Minibinder mutations against a HAT C-terminal dimerisation domain

The target is a HAT C-terminal dimerisation domain-containing protein.

Target sequence: MTVNEYIQQKFQTFGIQLSEADLLDMYLNAKVSRGDEMNEGYYSRVSVAIAKFIPSLLLRATSISESGFSMSWNIQGIKDYYSLLCKQYGLKDELSNKPKVTFL

Starting binder sequence: SPKRQMLKQFSNAATNILELAEIAEAKGDEEIAKFARRLGKDNKKRYQKYADKAGDSSEAFKAAYALIDVIDTMDLKKMRKAVDDLKEALQ

Predicted starting complex, target first:
């Protein structure tokens, strides 16, 4: 399974389709290429890159929620996944430490 | 085909949910178990709606309906079988 396929599979669980630009951001952060084979040494780097990407994705979802795009996303699911990844990898949960976030 | 691509996406989502359910059982982690159940319920709704709209009676859609029935149960044996059957039907 390639890095590209792995990342896409994770986001497909929440009904999210990523653009090429979204994917590029994670490849650069994880210092991997889209076609690299996933292996034990890549797993934590890719998971951390996914976790770091999710806050920016949520800001975009808020900005374009009137399109059919955000209506199919499991927003609470992706927030919960972010929290799980932060716990697993010792990352600061940037969403829980912010003032009350209102999408309305 | 759009129908086959959508069932492939369901297979991928279900594989990920099953992995979370297996981790939850292995660690005795109820927070992960609750998360896997919520994801199962969400994907059950999504793919039930798609499958009903498609109106397809192929073996792949029969396997998809079988997966829909079990994806939110946390029954690892039934979930594994249903995932494997859908993957086989999509070959």
């Amino acid at each position: 399974m390639t890095v590209n396929e792995y990342i896409q599979q994770k986001f497909q669980t929440f009904g999210i389709q990523l653009s090429e630009a979204d994917l590029l951001d994670m490849y650069l952060n994880a210092k991997v290429s889209r076609g690299d084979e996933m292996n034990e040494g890549y797993y934590s780097r890719v998971s951390v890159a996914i976790a770091k990407f999710i806050p920016s994705l949520l800001l975009r979802a808020t900005s374009i929620s009137e399109s059919g795009f955000s209506m199919s996303w499991n927003i609470q699911g992706i927030k919960d996944y972010y929290s799980l990844l932060c716990k697993q990898y010792g990352l600061k949960d940037e969403l829980s430490n912010k003032p009350k976030v209102t999408f309305l | 085909s759009p129908k086959r691509q959508m069932l492939k996406q369901f297979s991928n989502a279900a594989t990920n949910i099953l992995e979370l359910a297996e981790i939850a059982e292995a660690k005795g982690d109820e927070e992960i178990a609750k998360f896997a159940r919520r994801l199962g319920k969400d994907n059950k709704k999504r793919y039930q709606k798609y499958a009903d709209k498609a109106g397809d009676s192929s073996e792949a859609f029969k396997a998809a309906y079988a997966l829909i029935d079990v994806i939110d149960t946390m029954d690892l044996k039934k979930m594994r079988k249903a995932v494997d059957d859908l993957k086989e039907a999509l070959q």

All structures and binding effects described here are predicted by computation, not measured.

Round 1. The predicted verdict on E31->I, I32->M, F35->I and D42->K, all in binder helix 2, is greatly reduced binding. Originally, F35 lies against target F14, G77, D80, Y81 and L84, E31 pairs with target K87, D42 hydrogen-bonds to target N74, and I32 grazes target L84. The variant cannot be placed reliably, perhaps because it gives up ring packing and polar bonds together.

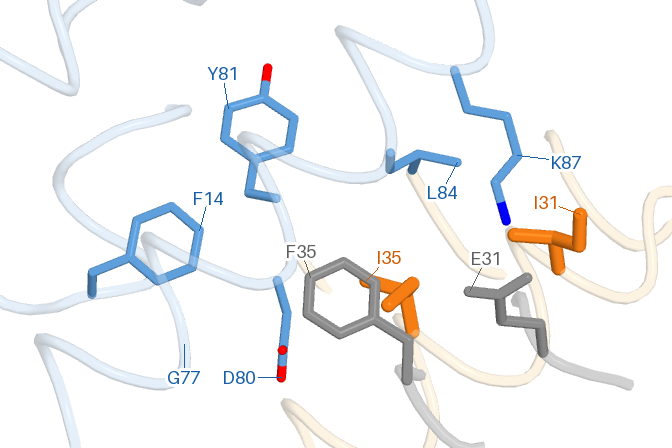
F35->I and E31->I near target F14, Y81, L84 and K87, with old side chains gray, new ones orange and target residues blue. In every panel, a dashed line is a polar contact in that particular model; the text goes by what most predictions agree on, which may be fewer bonds.

Round 2. With A13->F and E19->W in helix 1 and R38->V in helix 2, predicted affinity decreases sharply, and no dependable complex emerges. The mutations remove the salt bridges from E19 to target K10 and from R38 to target D80. A ring may also be too bulky where A13 meets target T13.

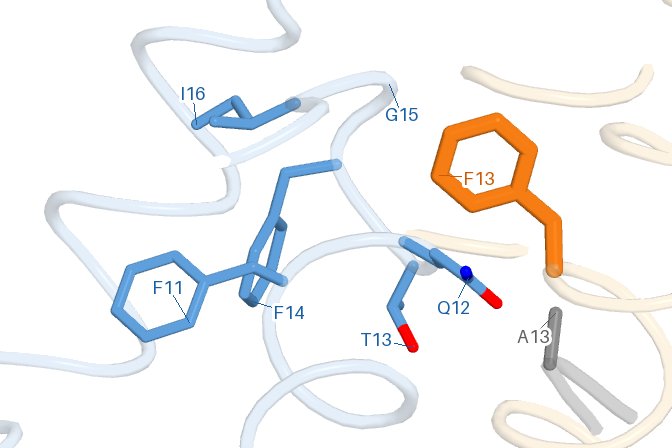
A13->F near target Q12, T13, F14 and G15.

Round 3. The modelled grip of the F35->Y, N43->T, R46->D variant loosens greatly. Binder N43 and R46, in helix 2, hydrogen-bond to the backbone of target T13 and S72, respectively. Shorter replacements may fail to reach, though the new pose is too uncertain to tell.

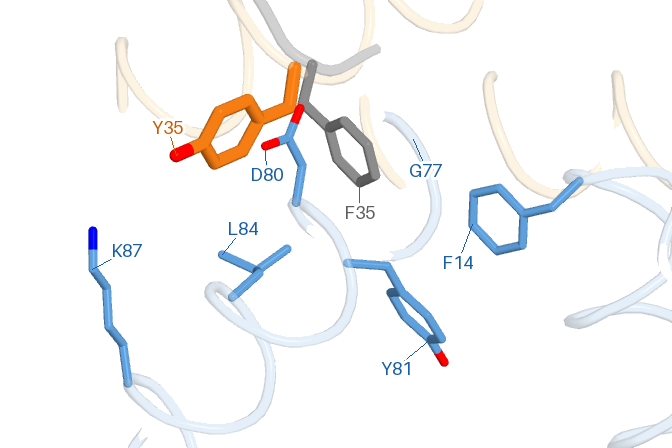
F35->Y near target F14, D80, Y81 and L84.

Round 4. The Q9->N, E31->L, R46->F form is predicted to grip the target far less tightly, with no well-defined placement. Binder Q9, in helix 1, only brushes target Q12 and Q17. The likelier costs are the bonds to target K87 and S72, which leucine and phenylalanine side chains cannot make.

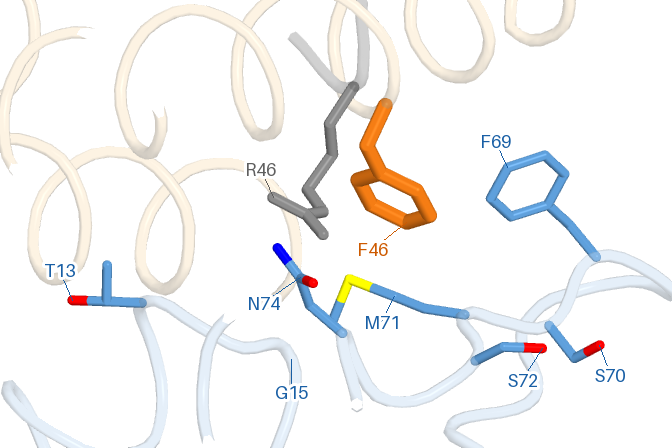
R46->F near target M71, S72 and N74.

Round 5. For N16->F, F35->L and D42->E, the computed verdict is much weaker binding, and the pose is unresolved. N16, in helix 1, loses the amide that hydrogen-bonds to target K10 and T13. Position 35 loses its ring, and the acid facing target N74 lengthens. These effects cannot be separated.

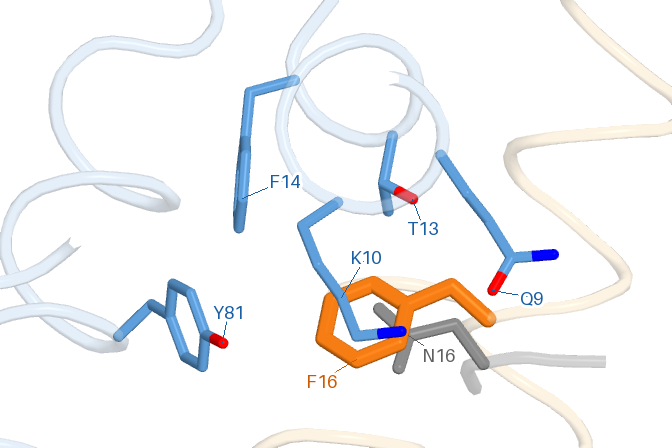
N16->F near target K10, T13, F14 and Y81.

Round 6. The I17->Q, E31->L, L39->K variant's predicted affinity falls steeply, without a trustworthy pose. Binder I17 (helix 1) rests on target T13, and L39 (helix 2) on target F14. Making these hydrophobic contacts polar or charged plausibly compounds the loss of the salt bridge to target K87.

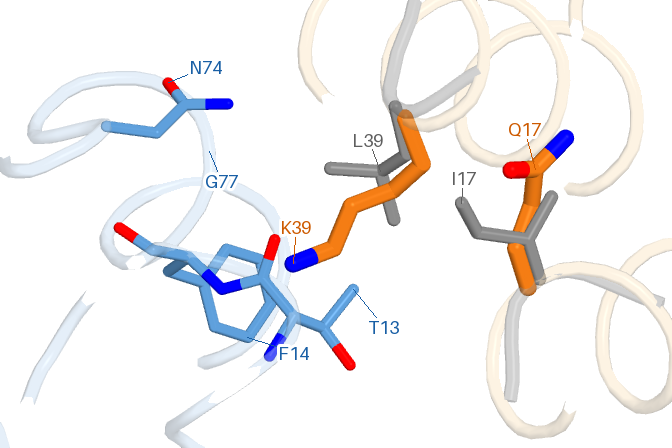
L39->K and I17->Q, laid onto the working design's pose, near target T13, F14 and N74.

Round 7. With A13->G, T15->P and F35->Y, the modelled grip neither tightens nor loosens appreciably. G13 makes a backbone hydrogen bond to target T13, while P15 in helix 1 drops a faint contact with target Q9. Y35 loses target F14 but stays against D80, Y81 and L84, and hydrogen-bonds to the target backbone at G77 and Y81. Tyrosine can thus be accommodated, pointing to the other mutations in round 3. The starting sequence remains the working design.

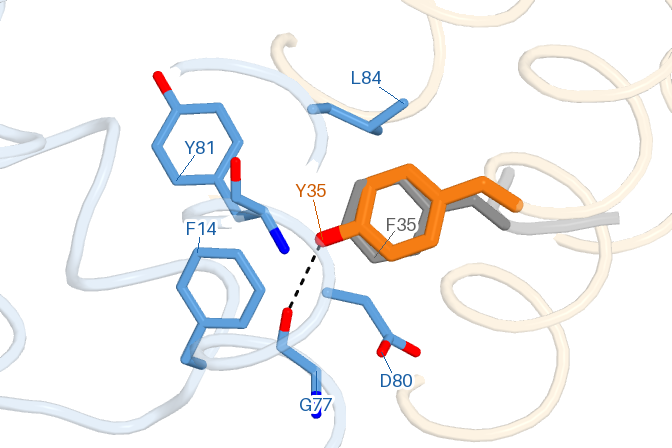
F35->Y near target G77, D80, Y81 and L84.

Round 8. The F35->Y, R38->Y, L39->E form is expected to hold the target much less tightly, and its position is uncertain. Since Y35 is tolerated in round 7, suspicion falls on losing the salt bridge to target D80 and placing an acid beside target F14.

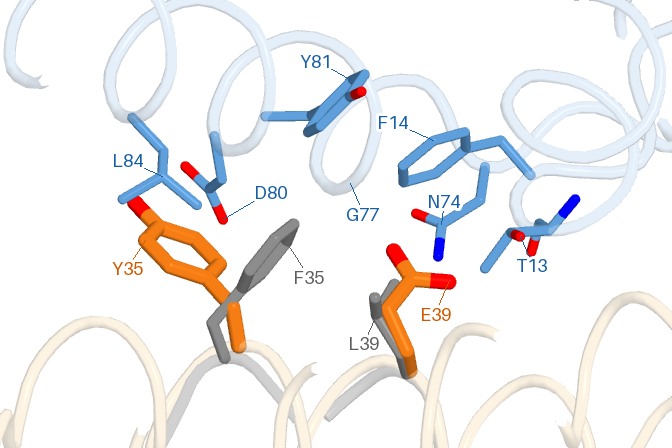
F35->Y and L39->E, laid onto the working design's pose, near target F14, D80 and Y81.

Round 9. The predicted verdict on Q9->E, F35->A and L39->F is greatly improved binding. Whereas L39 meets only target F14, F39 also covers target G77, D80 and Y81. A35 retains just target L84, and E9 skims target Q12. The ring effectively moves one helical turn, and alanine may make room for it, though no mutation is tested alone. This becomes the working design.

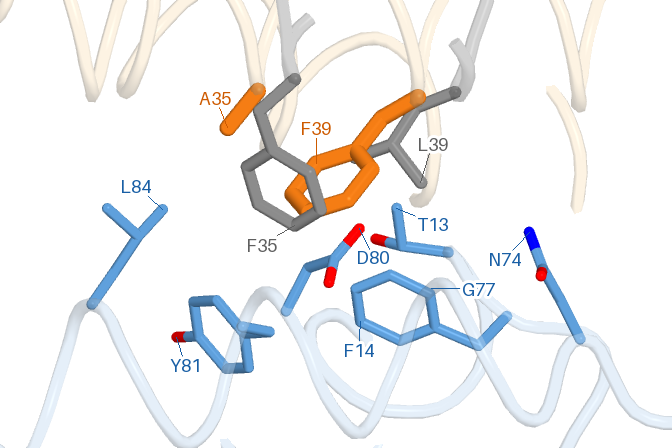
L39->F and F35->A near target F14, G77, Y81 and L84.

Round 10. With Q5->L, N16->F and D42->E, computed affinity decreases greatly, and no reliable complex forms. Q5, in helix 1, has no lasting target contact. The other mutations repeat those in round 5, so suspicion rests on the altered contacts with target K10 and T13, with target N74, or both.

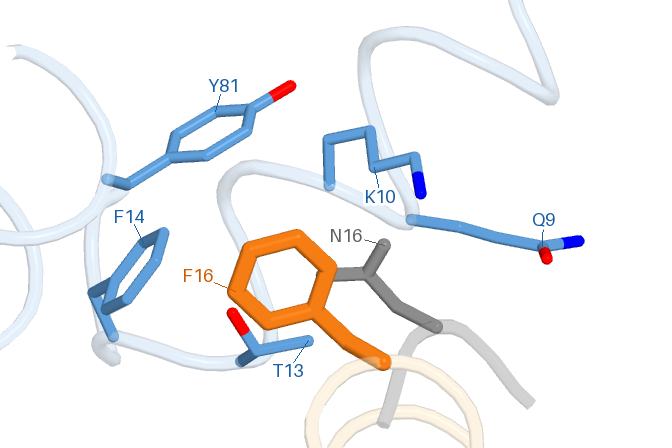
N16->F near target Q9, K10, T13 and F14.

Round 11. The predicted grip of the N12->D, R38->I, N43->S variant loosens markedly, leaving the pose undetermined. N12, in helix 1, contacts target Q9 and hydrogen-bonds to target Q12. Making it acidic, removing the partner of target D80 and shortening the side chain that reaches target T13 could each contribute.

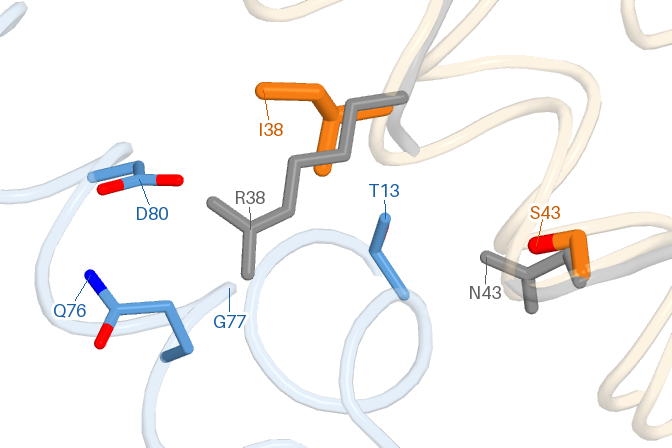
R38->I and N43->S, laid onto the working design's pose, near target T13 and D80.

Round 12. The N16->E, F39->I, R46->L form is modelled as gripping far less tightly, with no credible placement. With alanine at 35, losing F39 leaves no ring against target F14 and Y81. The hydrogen bonds of binder N16 and R46 are also put at risk.

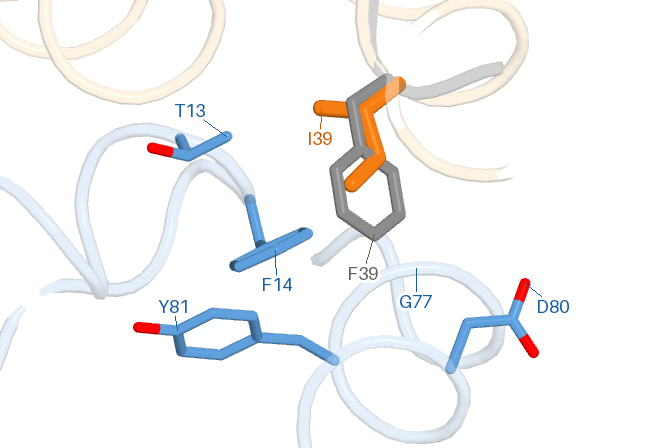
F39->I, laid onto the working design's pose, near target F14, D80 and Y81.

Round 13. For E9->K, E31->K and Y50->S, the computed verdict is greatly reduced binding. K9 leans on target Q12, and position 50, in helix 2, stays clear of the target. E31, which touched target L84 and paired with K87, becomes a positive charge beside that lysine, making repulsion the likeliest explanation.

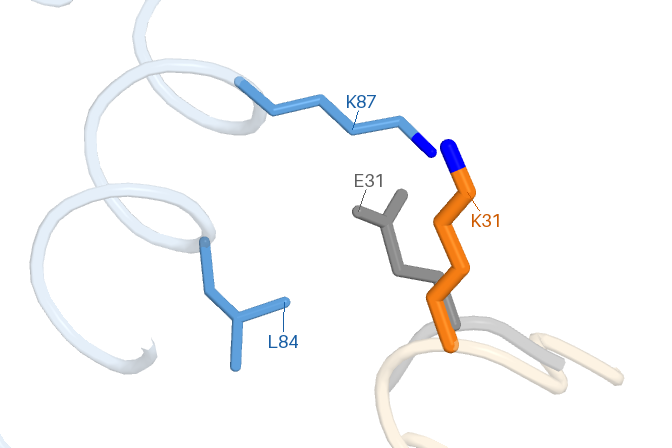
E31->K near target L84 and K87.

Round 14. The N16->F, A35->F, F39->Q variant's predicted affinity increases. F16 trades hydrogen bonds for broad packing across target Q9, K10, T13, F14 and Y81. F35 again covers target F14, D80, Y81 and L84, while Q39 touches target F14 and hydrogen-bonds to target N74. Two rings now share the aromatic patch, which may explain the gain. F16 is evidently acceptable here, casting suspicion on D42->E in rounds 5 and 10. This becomes the working design.

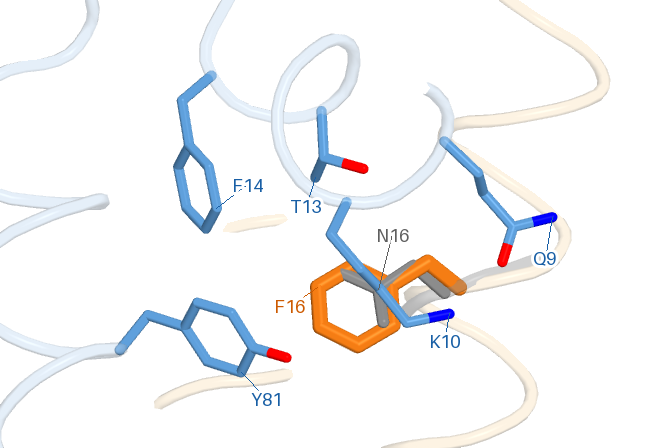
N16->F near target K10, T13, F14 and Y81.

Round 15. With A13->S, F16->L, R38->S and Q39->E, the expected grip loosens greatly, and no firm pose is found. Leucine probably covers less of the target than F16, and E39 puts a charge beside target F14. S13 adds polarity against target T13, while R38 was only grazing target Q76 and D80.

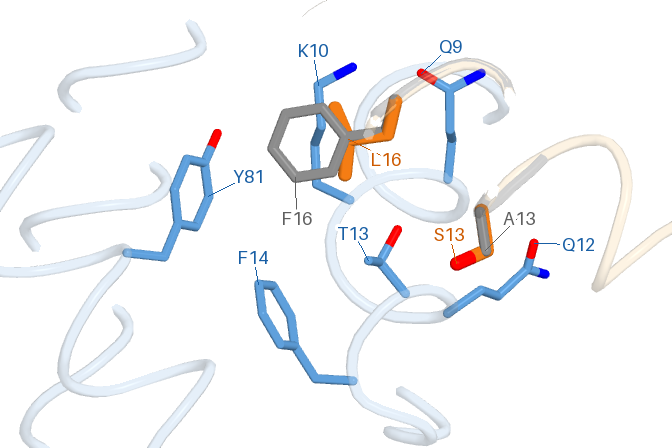
F16->L and A13->S, laid onto the working design's pose, near target T13, F14 and Y81.

Round 16. The P2->Y, I23->E, Y50->F, D69->E form is predicted to grip the target more tightly. None of these positions, in helix 1 (2 and 23), helix 2 (50) and helix 3 (69), contacts the target steadily before or after. Binder E9 gains a hydrogen bond to target Q17, but the mutated residues' own contacts do not explain the result. All four mutations are kept.

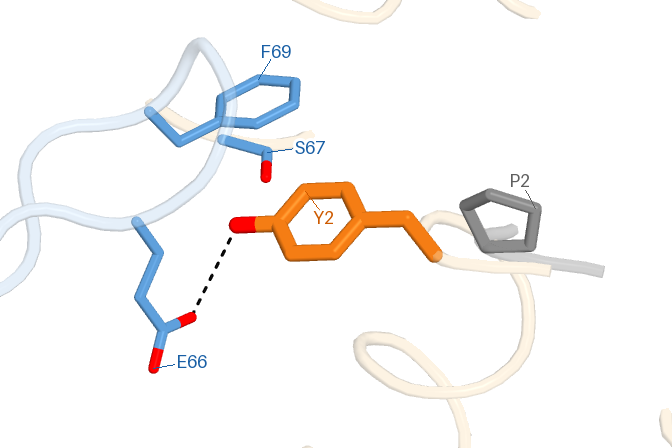
P2->Y near target E66, S67 and F69.

The round 16 variant is the best overall, with a confidently modelled interface and far stronger predicted binding than the start. It carries P2->Y, Q9->E, N16->F, I23->E, L39->Q, Y50->F and D69->E.

Final binder sequence: SYKRQMLKEFSNAATFILELAEEAEAKGDEEIAKFARRQGKDNKKRYQKFADKAGDSSEAFKAAYALIEVIDTMDLKKMRKAVDDLKEALQ

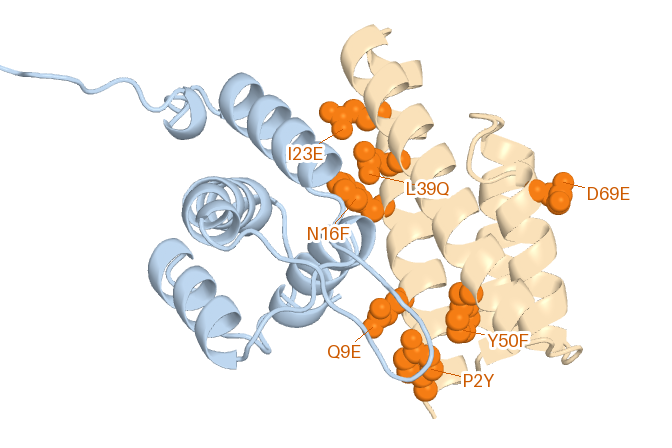
The final complex, with the target pale blue, the binder pale orange and side chains that differ from the start as orange spheres.

The predictions favor aromatic cover of the target patch around F14, Y81 and L84. Binder F16 and F35 supply it best, with neutral Q39 reaching target N74, while F39 paired with A35 is an alternative. Small A13 and hydrophobic I17 suit target T13.

Around this core, the predictions favor acids at binder 19 and 31 for target K10 and K87, and arginine at 38 for target D80. They also favor keeping hydrogen bonds from binder E9 to target Q17, N12 to target Q12 and D42 to target N74, and from N43 and R46 to the target backbone at T13 and S72.

The mutations to avoid are less certain, because every round combines several. The predictions disfavor a positive charge at binder 31, either charge at 39, bulk at 13, lengthening D42, replacing R38 or R46, and leaving both 35 and 39 without a ring.